Engineer: The target is a bacterial TfoX N-terminal domain-containing protein: MKRRKGCTEQKMFGGVCFMINGNMCVGPWKGSLIVRLAKEDHEKTQSLPHAKPMDITGRVMKGWARIEPAGISDDDDLKTWIDRAAKHARSLPAK

The starting nanobody, numbered sequentially along its chain, is: QVQLVEYGGGSVQAGGYLRLSCVASGSTSGIYEMGWYRQAPGKERELVASIDSDGDIYYADSVKGRFTISRDNAKNTVYLQMNSLKPEDTAVYYCAALLMGREFELYWGQGTQVTVSS

Co-folded model of the target and the binder:
Amino acid sequence: MKRRKGCTEQKMFGGVCFMINGNMCVGPWKGSLIVRLAKEDHEKTQSLPHAKPMDITGRVMKGWARIEPAGISDDDDLKTWIDRAAKHARSLPAK
Amino acid sequence: QVQLVEYGGGSVQAGGYLRLSCVASGSTSGIYEMGWYRQAPGKERELVASIDSDGDIYYADSVKGRFTISRDNAKNTVYLQMNSLKPEDTAVYYCAALLMGREFELYWGQGTQVTVSS
């Protein structure tokens, strides 16, 4: 999985999360990509290919998605997911 | 690095109440969500209640209406008020925090025993 850009921590080949203005944007999870998107878009996001609920806590975290490896194996697909998440993160209040 | 310490466990009769607290210390600024889990003997650990940084609250169906989660941000403390306790609530209760640092990480307390006798 490729990891790059938008992170306030240094670039993270090897699993470092991307943060924008102190808000989580994307991060790795066991080969998948975790993305944060708008809560009101949750059902729309879950209709996209390879998007699964983010539920590692035991509940579905609305707005968040876990993108399976097949959905990010193509660099263009990975970039699309990162760009969506970055747009959302920029819309959030700075932390 | 976050450390979580649970307090308030114990033994009570059915119909009774307990209040658990969980104090977070260390690098707490990255905590996105805190929650209470429980594990009964021979069972898998299950989420009981959680509260996220947006104030959204979750309860498992088995505790809805009886348990209340709350948070005191000034003290980095989460509480679980457990009312109308039943023998099936008997478990080790664990506090957990979801951190968003380098990766998603769940940090766990050591647990506190709650025993509800009939």

Analyst: All structures and outcomes here are model predictions, not experimental measurements.

Engineer: The first round makes Asp56Glu/Met100Phe in the binder. Asp56 in CDR2 forms a salt bridge with target Lys39, and Met100 in CDR3 rests against target Met24 and Trp64. Weaker or stronger?

Analyst: Stronger, as predicted, so this becomes the reference. Glu56 keeps the bridge, while Phe100 meets target Phe18, Met24, Gly27 and Pro28. The ring may fill this hydrophobic patch better, though neither edit can take sole credit.

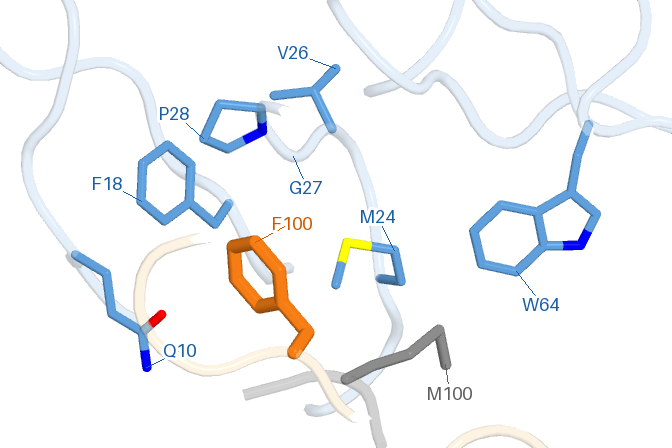
Met100Phe near target Phe18, Met24 and Trp64, with the old side chain gray, the new one orange and target residues blue. Here and below, any dashes link polar atoms that lie close in one sampled model; the text goes by what most predictions agree on, which may be fewer bonds.

Engineer: Binder Asp54 now pairs with target Arg36, and Tyr58 lies against target Arg59. How does Asp54Lys/Tyr58Ser, in CDR2, affect the bound state?

Analyst: It is predicted to be greatly destabilised. No reliable pose emerges, so repulsion between Lys54 and target Arg36 is only a possible cause.

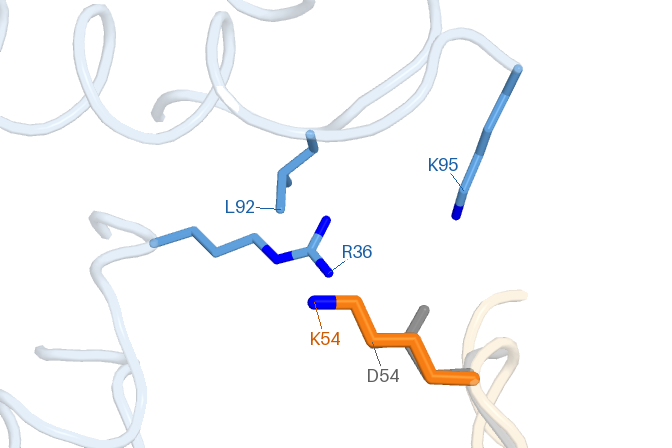
Asp54Lys overlaid on the reference pose, near target Arg36 and Lys95.

Engineer: Would Asp54Tyr/Tyr58Gln, replacing the same partners of those arginines, outcompete the reference?

Analyst: No, it is expected to lose heavily, again without a dependable pose. Neither replacement is positive, so simply losing the acid, the ring at 58, or both may be costly.

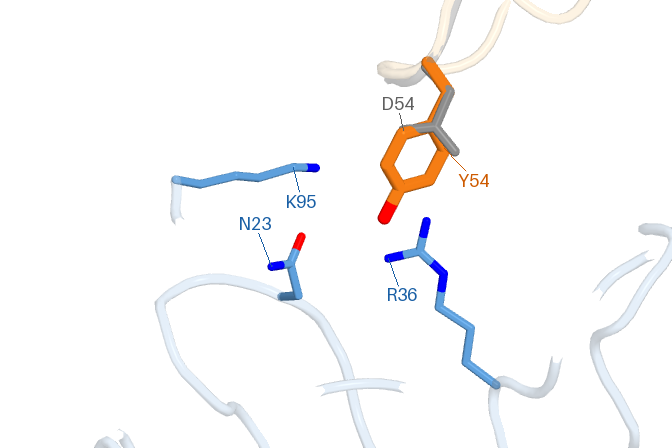
Asp54Tyr overlaid on the reference pose, near target Asn23, Arg36 and Lys95.

Engineer: Tyr58Ser/Phe100Leu replaces the ring on target Arg59 and the ring in the target's Phe18 and Met24 patch. Is binding weaker or stronger?

Analyst: Weaker, in the model. Ser58 hardly reaches Arg59, and Leu100 leans on target Trp64 instead of that patch. Reduced coverage at either site could be responsible.

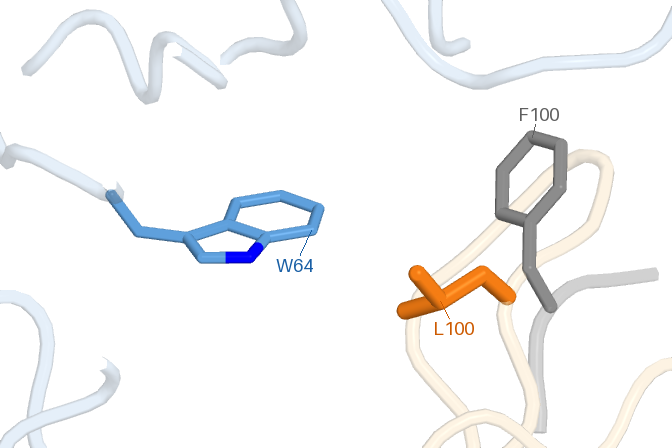
Phe100Leu beside target Trp64, with the old binder overlaid on the new pose.

Engineer: What does Asp54Glu, lengthening the acid paired with target Arg36, do to the bound state?

Analyst: Its predicted stability is essentially unaltered, so the reference keeps Asp54. Glu54 bridges to both Arg36 and Lys39 of the target, without evident benefit. Either acid seems to suit this basic surface.

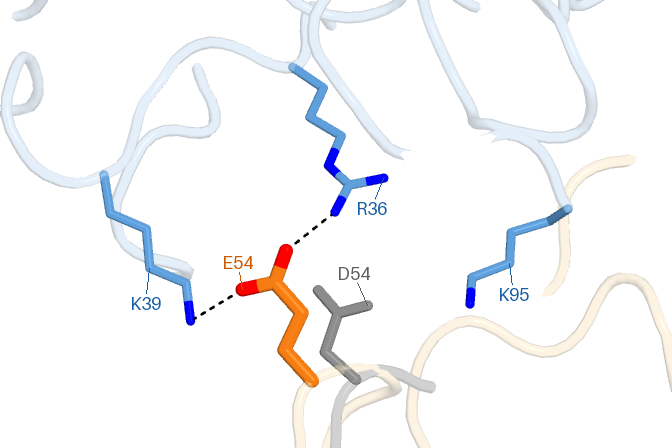
Asp54Glu among target Arg36, Lys39 and Lys95.

Engineer: Asp52 in CDR2 forms a salt bridge with target Arg59. Would Asp52Tyr outcompete the reference?

Analyst: No, the prediction has it losing. Tyr52 settles against target Met61, but the Arg59 bridge goes, as does that between binder Asp54 and target Arg36. The nonpolar contact apparently cannot repay those losses.

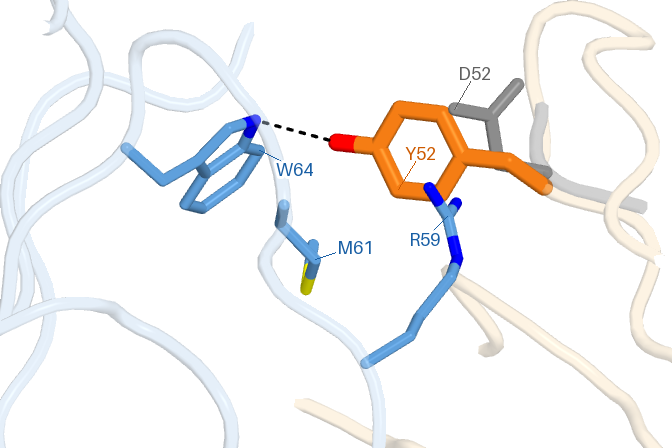
Asp52Tyr with target Arg59, Met61 and Trp64.

Engineer: Next is Tyr58Val/Leu98Thr. Tyr58 touches target Arg59, and Leu98 in CDR3 nestles against target Ile56, Thr57 and Met61. Weaker or stronger?

Analyst: Far weaker, by prediction. Val58 only grazes Arg59, Thr98 only grazes Thr57, and binder Asp52 loses its bridge. Both replacements may be too short to cover their sites.

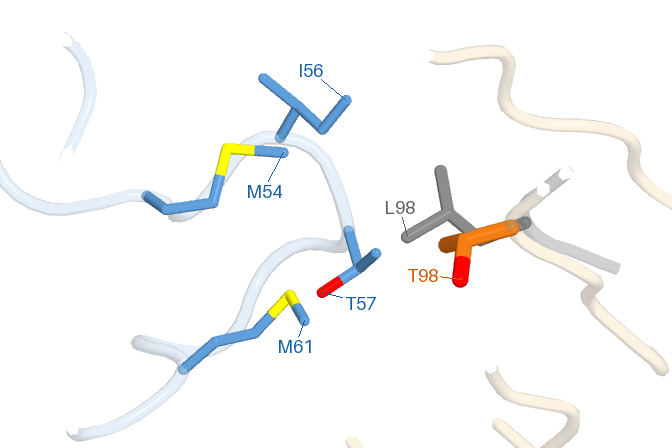
Leu98Thr near target Ile56, Thr57 and Met61.

Engineer: Ser50 in CDR2 just brushes target Arg59, while Glu56 pairs with target Lys39. How would you characterise the bound state after Ser50Tyr/Glu56Asp?

Analyst: It is modelled as destabilised. Tyr50 lies against Arg59 and hydrogen-bonds to it, and Asp56 retains the Lys39 bridge. However, binder Asp52 loses Arg59, and binder Leu47 and Leu106 lose target Gly58 and Thr57 respectively. The bulky tyrosine may displace its neighbours, though its effect is not isolated.

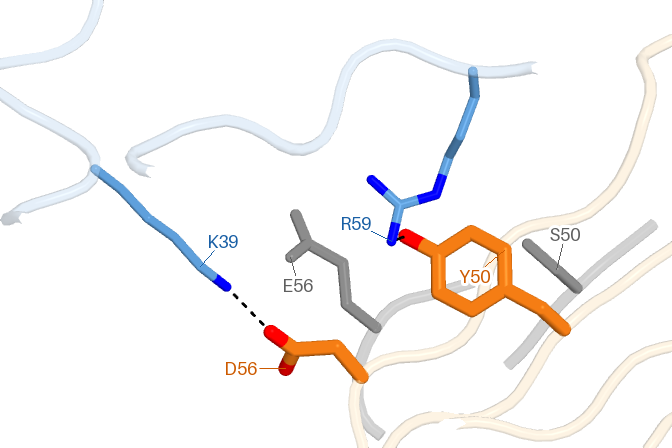
Ser50Tyr/Glu56Asp beside target Lys39 and Arg59.

Engineer: Tyr58Arg/Gly101Asn changes the ring on target Arg59 and a CDR3 glycine that skims target Gln10. Would it beat the reference?

Analyst: No, it is predicted to lose. Arg58 sits near the target's positive Lys39 and Arg59, and Asn101 finds no lasting contact. Charge repulsion is a likely contributor, although replacing glycine could also strain the loop.

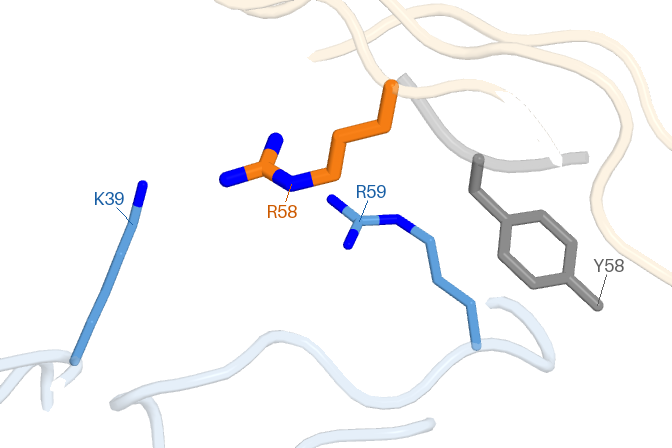
Tyr58Arg with target Lys39 and Arg59.

Engineer: Tyr58Gln/Phe100Trp alters the partners of target Arg59 and of the target's Phe18 and Met24 patch. Stronger or weaker?

Analyst: Much weaker, as computed. Gln58 hydrogen-bonds to Arg59, and Trp100 contacts target Cys17, Met24, Val26, Gly27 and Trp64. Meanwhile, binder Phe104 loses Met24 and binder Asp52 loses its bridge. Tryptophan may crowd the patch, but the contacts do not explain so large a drop.

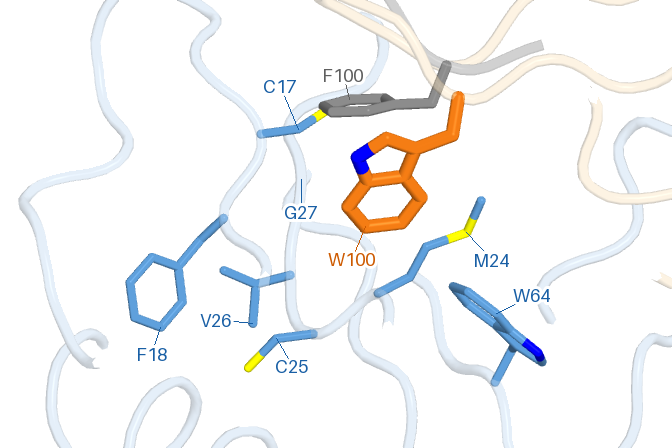
Phe100Trp among target Cys17, Met24, Val26 and Trp64.

Engineer: Leu98Val shortens the side chain touching target Ile56, Thr57 and Met61. What happens to the bound state?

Analyst: The model has it destabilised. Val98 scarcely meets Thr57, and binder Phe104 shifts toward target Ile56, away from Met24, Gly27 and Trp64. Leucine's reach seems to matter both for its own contacts and for seating the loop.

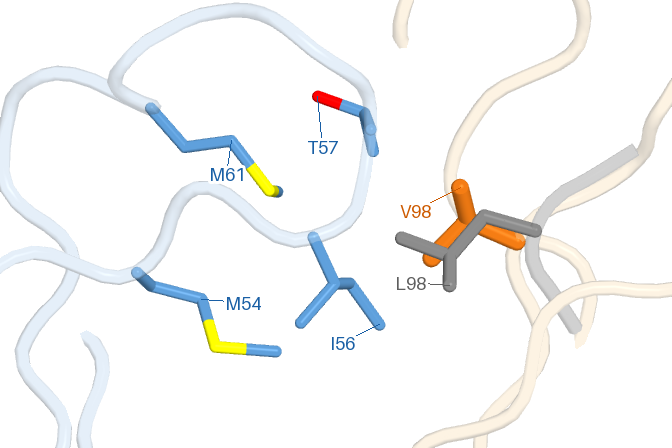
Leu98Val near target Met54, Ile56, Thr57 and Met61.

Engineer: Binder Phe100 covers target Phe18, Met24, Gly27 and Pro28. Would Phe100Ser outcompete the reference?

Analyst: No, it is expected to fall behind. Ser100 touches target Cys17 but gives up the ring's contacts. As a lone edit, it suggests that this patch needs more nonpolar surface than serine offers.

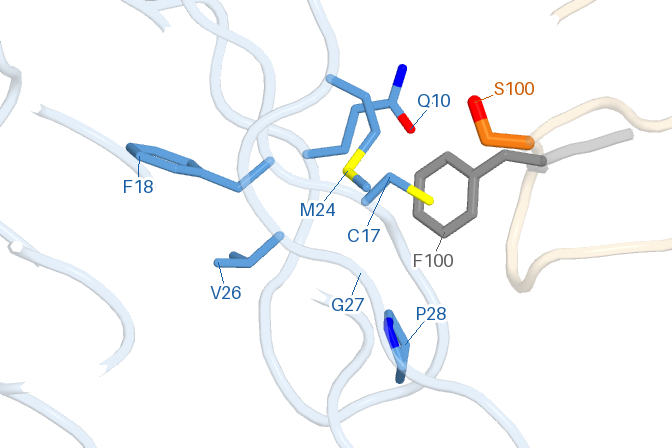
Phe100Ser with target Cys17, Phe18, Met24 and Pro28.

Engineer: Glu56Tyr/Tyr58Gly replaces the acid on target Lys39 and the ring on target Arg59. Weaker or stronger?

Analyst: Predicted binding is weaker. Tyr56 lies along Lys39 and makes a backbone hydrogen bond to Arg59, which Gly58 hardly contacts. The salt bridges from binder positions 52 and 56 both disappear, so poorer charge matching may contribute.

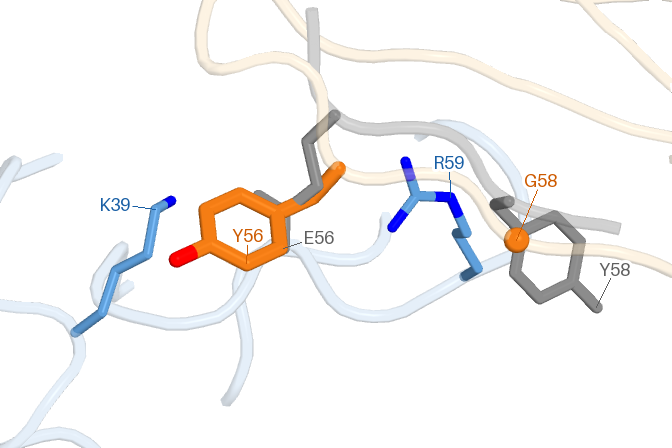
Glu56Tyr/Tyr58Gly beside target Lys39 and Arg59.

Engineer: Ser53 in CDR2 lightly touches target Lys95, and Phe100 occupies the hydrophobic patch. What is the impact of Ser53Gly/Phe100Lys on the bound state?

Analyst: It is computed to be destabilised. Gly53 has no stable contact, and Lys100 merely skims target Phe18, Val26 and Gly27. A charged, flexible chain probably suits that surface poorly, though the glycine may share the blame.

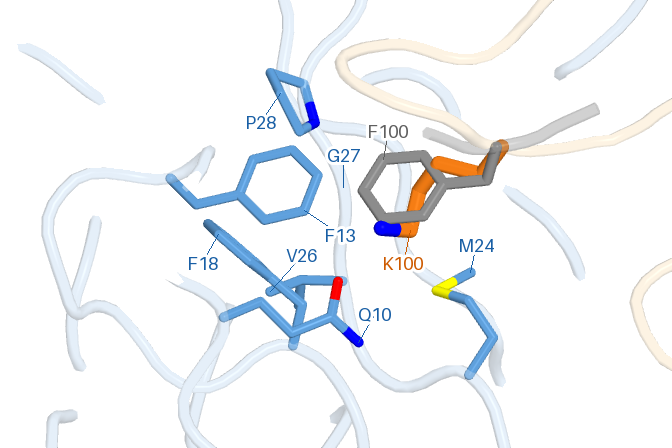
Phe100Lys near target Phe18, Val26 and Gly27.

Engineer: Phe104 in CDR3 contacts target Met24, Gly27, Trp29, Ile34 and Trp64, and its backbone hydrogen-bonds to that of Pro28. Would Phe104Ile outcompete the reference?

Analyst: Yes, it is predicted to, and it becomes the reference. Ile104 keeps Met24, Gly27, Trp29 and Ile34 and adds target Cys17. Binder Phe100 takes up Trp64, binder Arg102 regains a backbone hydrogen bond with Cys17, and binder Glu56 adds a bridge to target Arg59. Some contacts go, including those of binder Glu103 with target Pro28 and Lys30, but the smaller hydrophobic side chain may let CDR3 settle better.

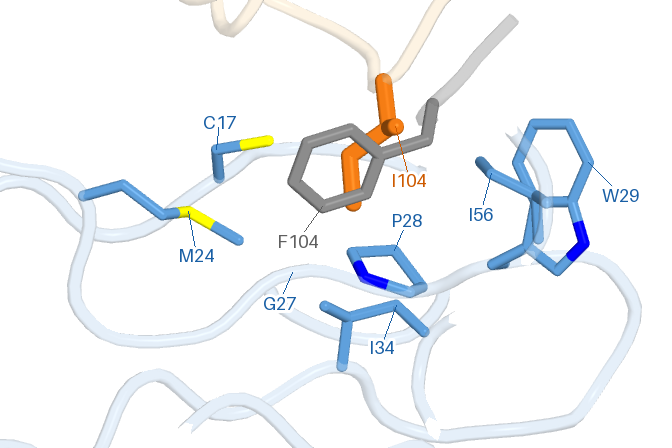
Phe104Ile among target Cys17, Met24, Trp29 and Ile34.

Engineer: Binder Leu98 now rests on target Thr57 and Met61. Is the binder with Leu98Tyr weaker or stronger?

Analyst: Far weaker, the model predicts. Tyr98 contacts target Ile56 and Thr57 and hydrogen-bonds to the Ile56 backbone, but leaves Met61, while binder Ile104 loses target Cys17. Since smaller residues also fare worse, this site seems to select for leucine's size and shape.

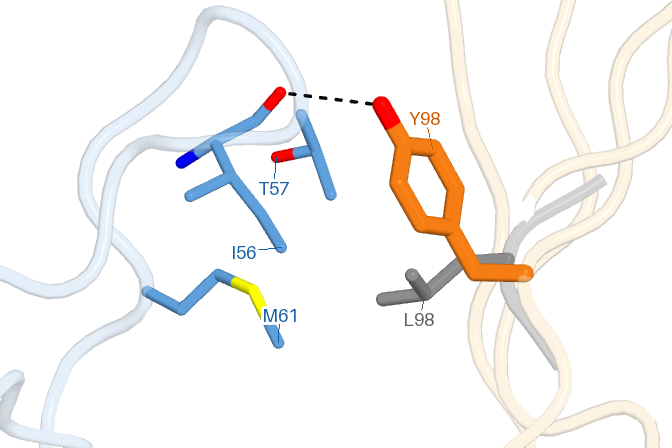
Leu98Tyr with target Ile56, Thr57 and Met61.

Engineer: Ser53Trp enlarges the residue brushing target Lys95. How does the bound state respond?

Analyst: It is destabilised in the prediction. Trp53 still only grazes Lys95, while binder Asp54 gains a bridge to that lysine and binder Arg102 gains a backbone hydrogen bond with target Val16. These contacts do not explain the decline.

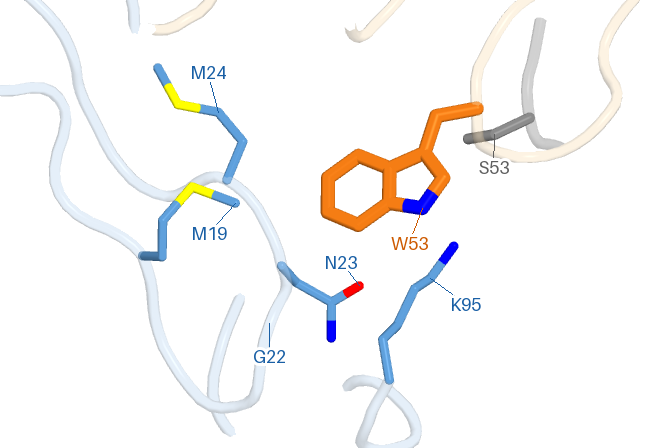
Ser53Trp near target Met19, Asn23 and Lys95.

Engineer: Binder Tyr58 still lies against target Arg59. Would Tyr58Glu outcompete the reference?

Analyst: Yes, it is expected to, and the edit is kept. Glu58 forms a salt bridge with Arg59, while binder Asp52 loses its own. Binder Leu98 and Leu106 regain target Ile56 and Thr57 respectively. An acid probably suits this basic site better than a ring. The earlier replacements at 58 are all neutral or positive, and each comes with another edit.

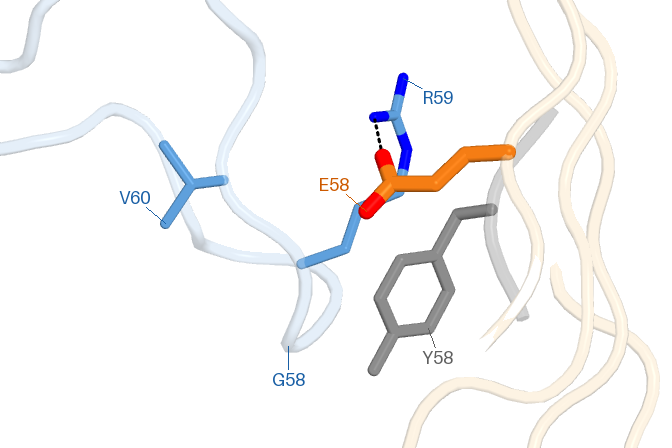
Tyr58Glu beside target Gly58, Arg59 and Val60.

Engineer: Which design is best overall?

Analyst: The one carrying Asp56Glu/Tyr58Glu/Met100Phe/Phe104Ile, predicted to be far better than the start, with a confidently modelled interface: QVQLVEYGGGSVQAGGYLRLSCVASGSTSGIYEMGWYRQAPGKERELVASIDSDGEIEYADSVKGRFTISRDNAKNTVYLQMNSLKPEDTAVYYCAALLFGREIELYWGQGTQVTVSS

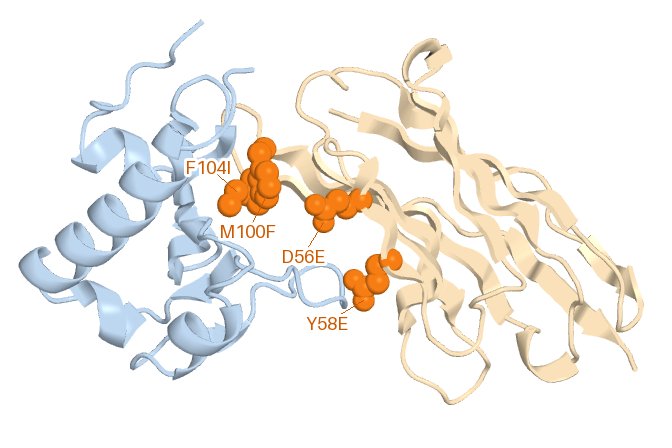
The whole final complex, with the target pale blue, the binder pale orange and side chains differing from the start as orange spheres.

Engineer: What does this target want from a binder?

Analyst: The predictions favor acids facing its basic residues: Asp or Glu at binder position 54 for Arg36, Glu56 for Lys39, and Glu33 and Glu58 for Arg59. They also favor well-sized hydrophobic side chains in CDR3: Leu98 against target Ile56, Thr57 and Met61, Phe100 against target Met24 and Trp64, and Ile104 against target Cys17, Met24, Trp29 and Ile34. Binder Tyr32, Tyr37 and the Arg102 backbone add contacts that no edit tests directly.

They disfavor shrinking Leu98 or enlarging it to tyrosine, serine at 100, and bulky aromatics at 52 or 53. Paired edits also caution, less conclusively, against positive charge at 54, 58 or 100, tyrosine at 50 and tryptophan at 100. Overall, the predictions favor matching charge and shape over simply adding bulk or hydrogen bonds.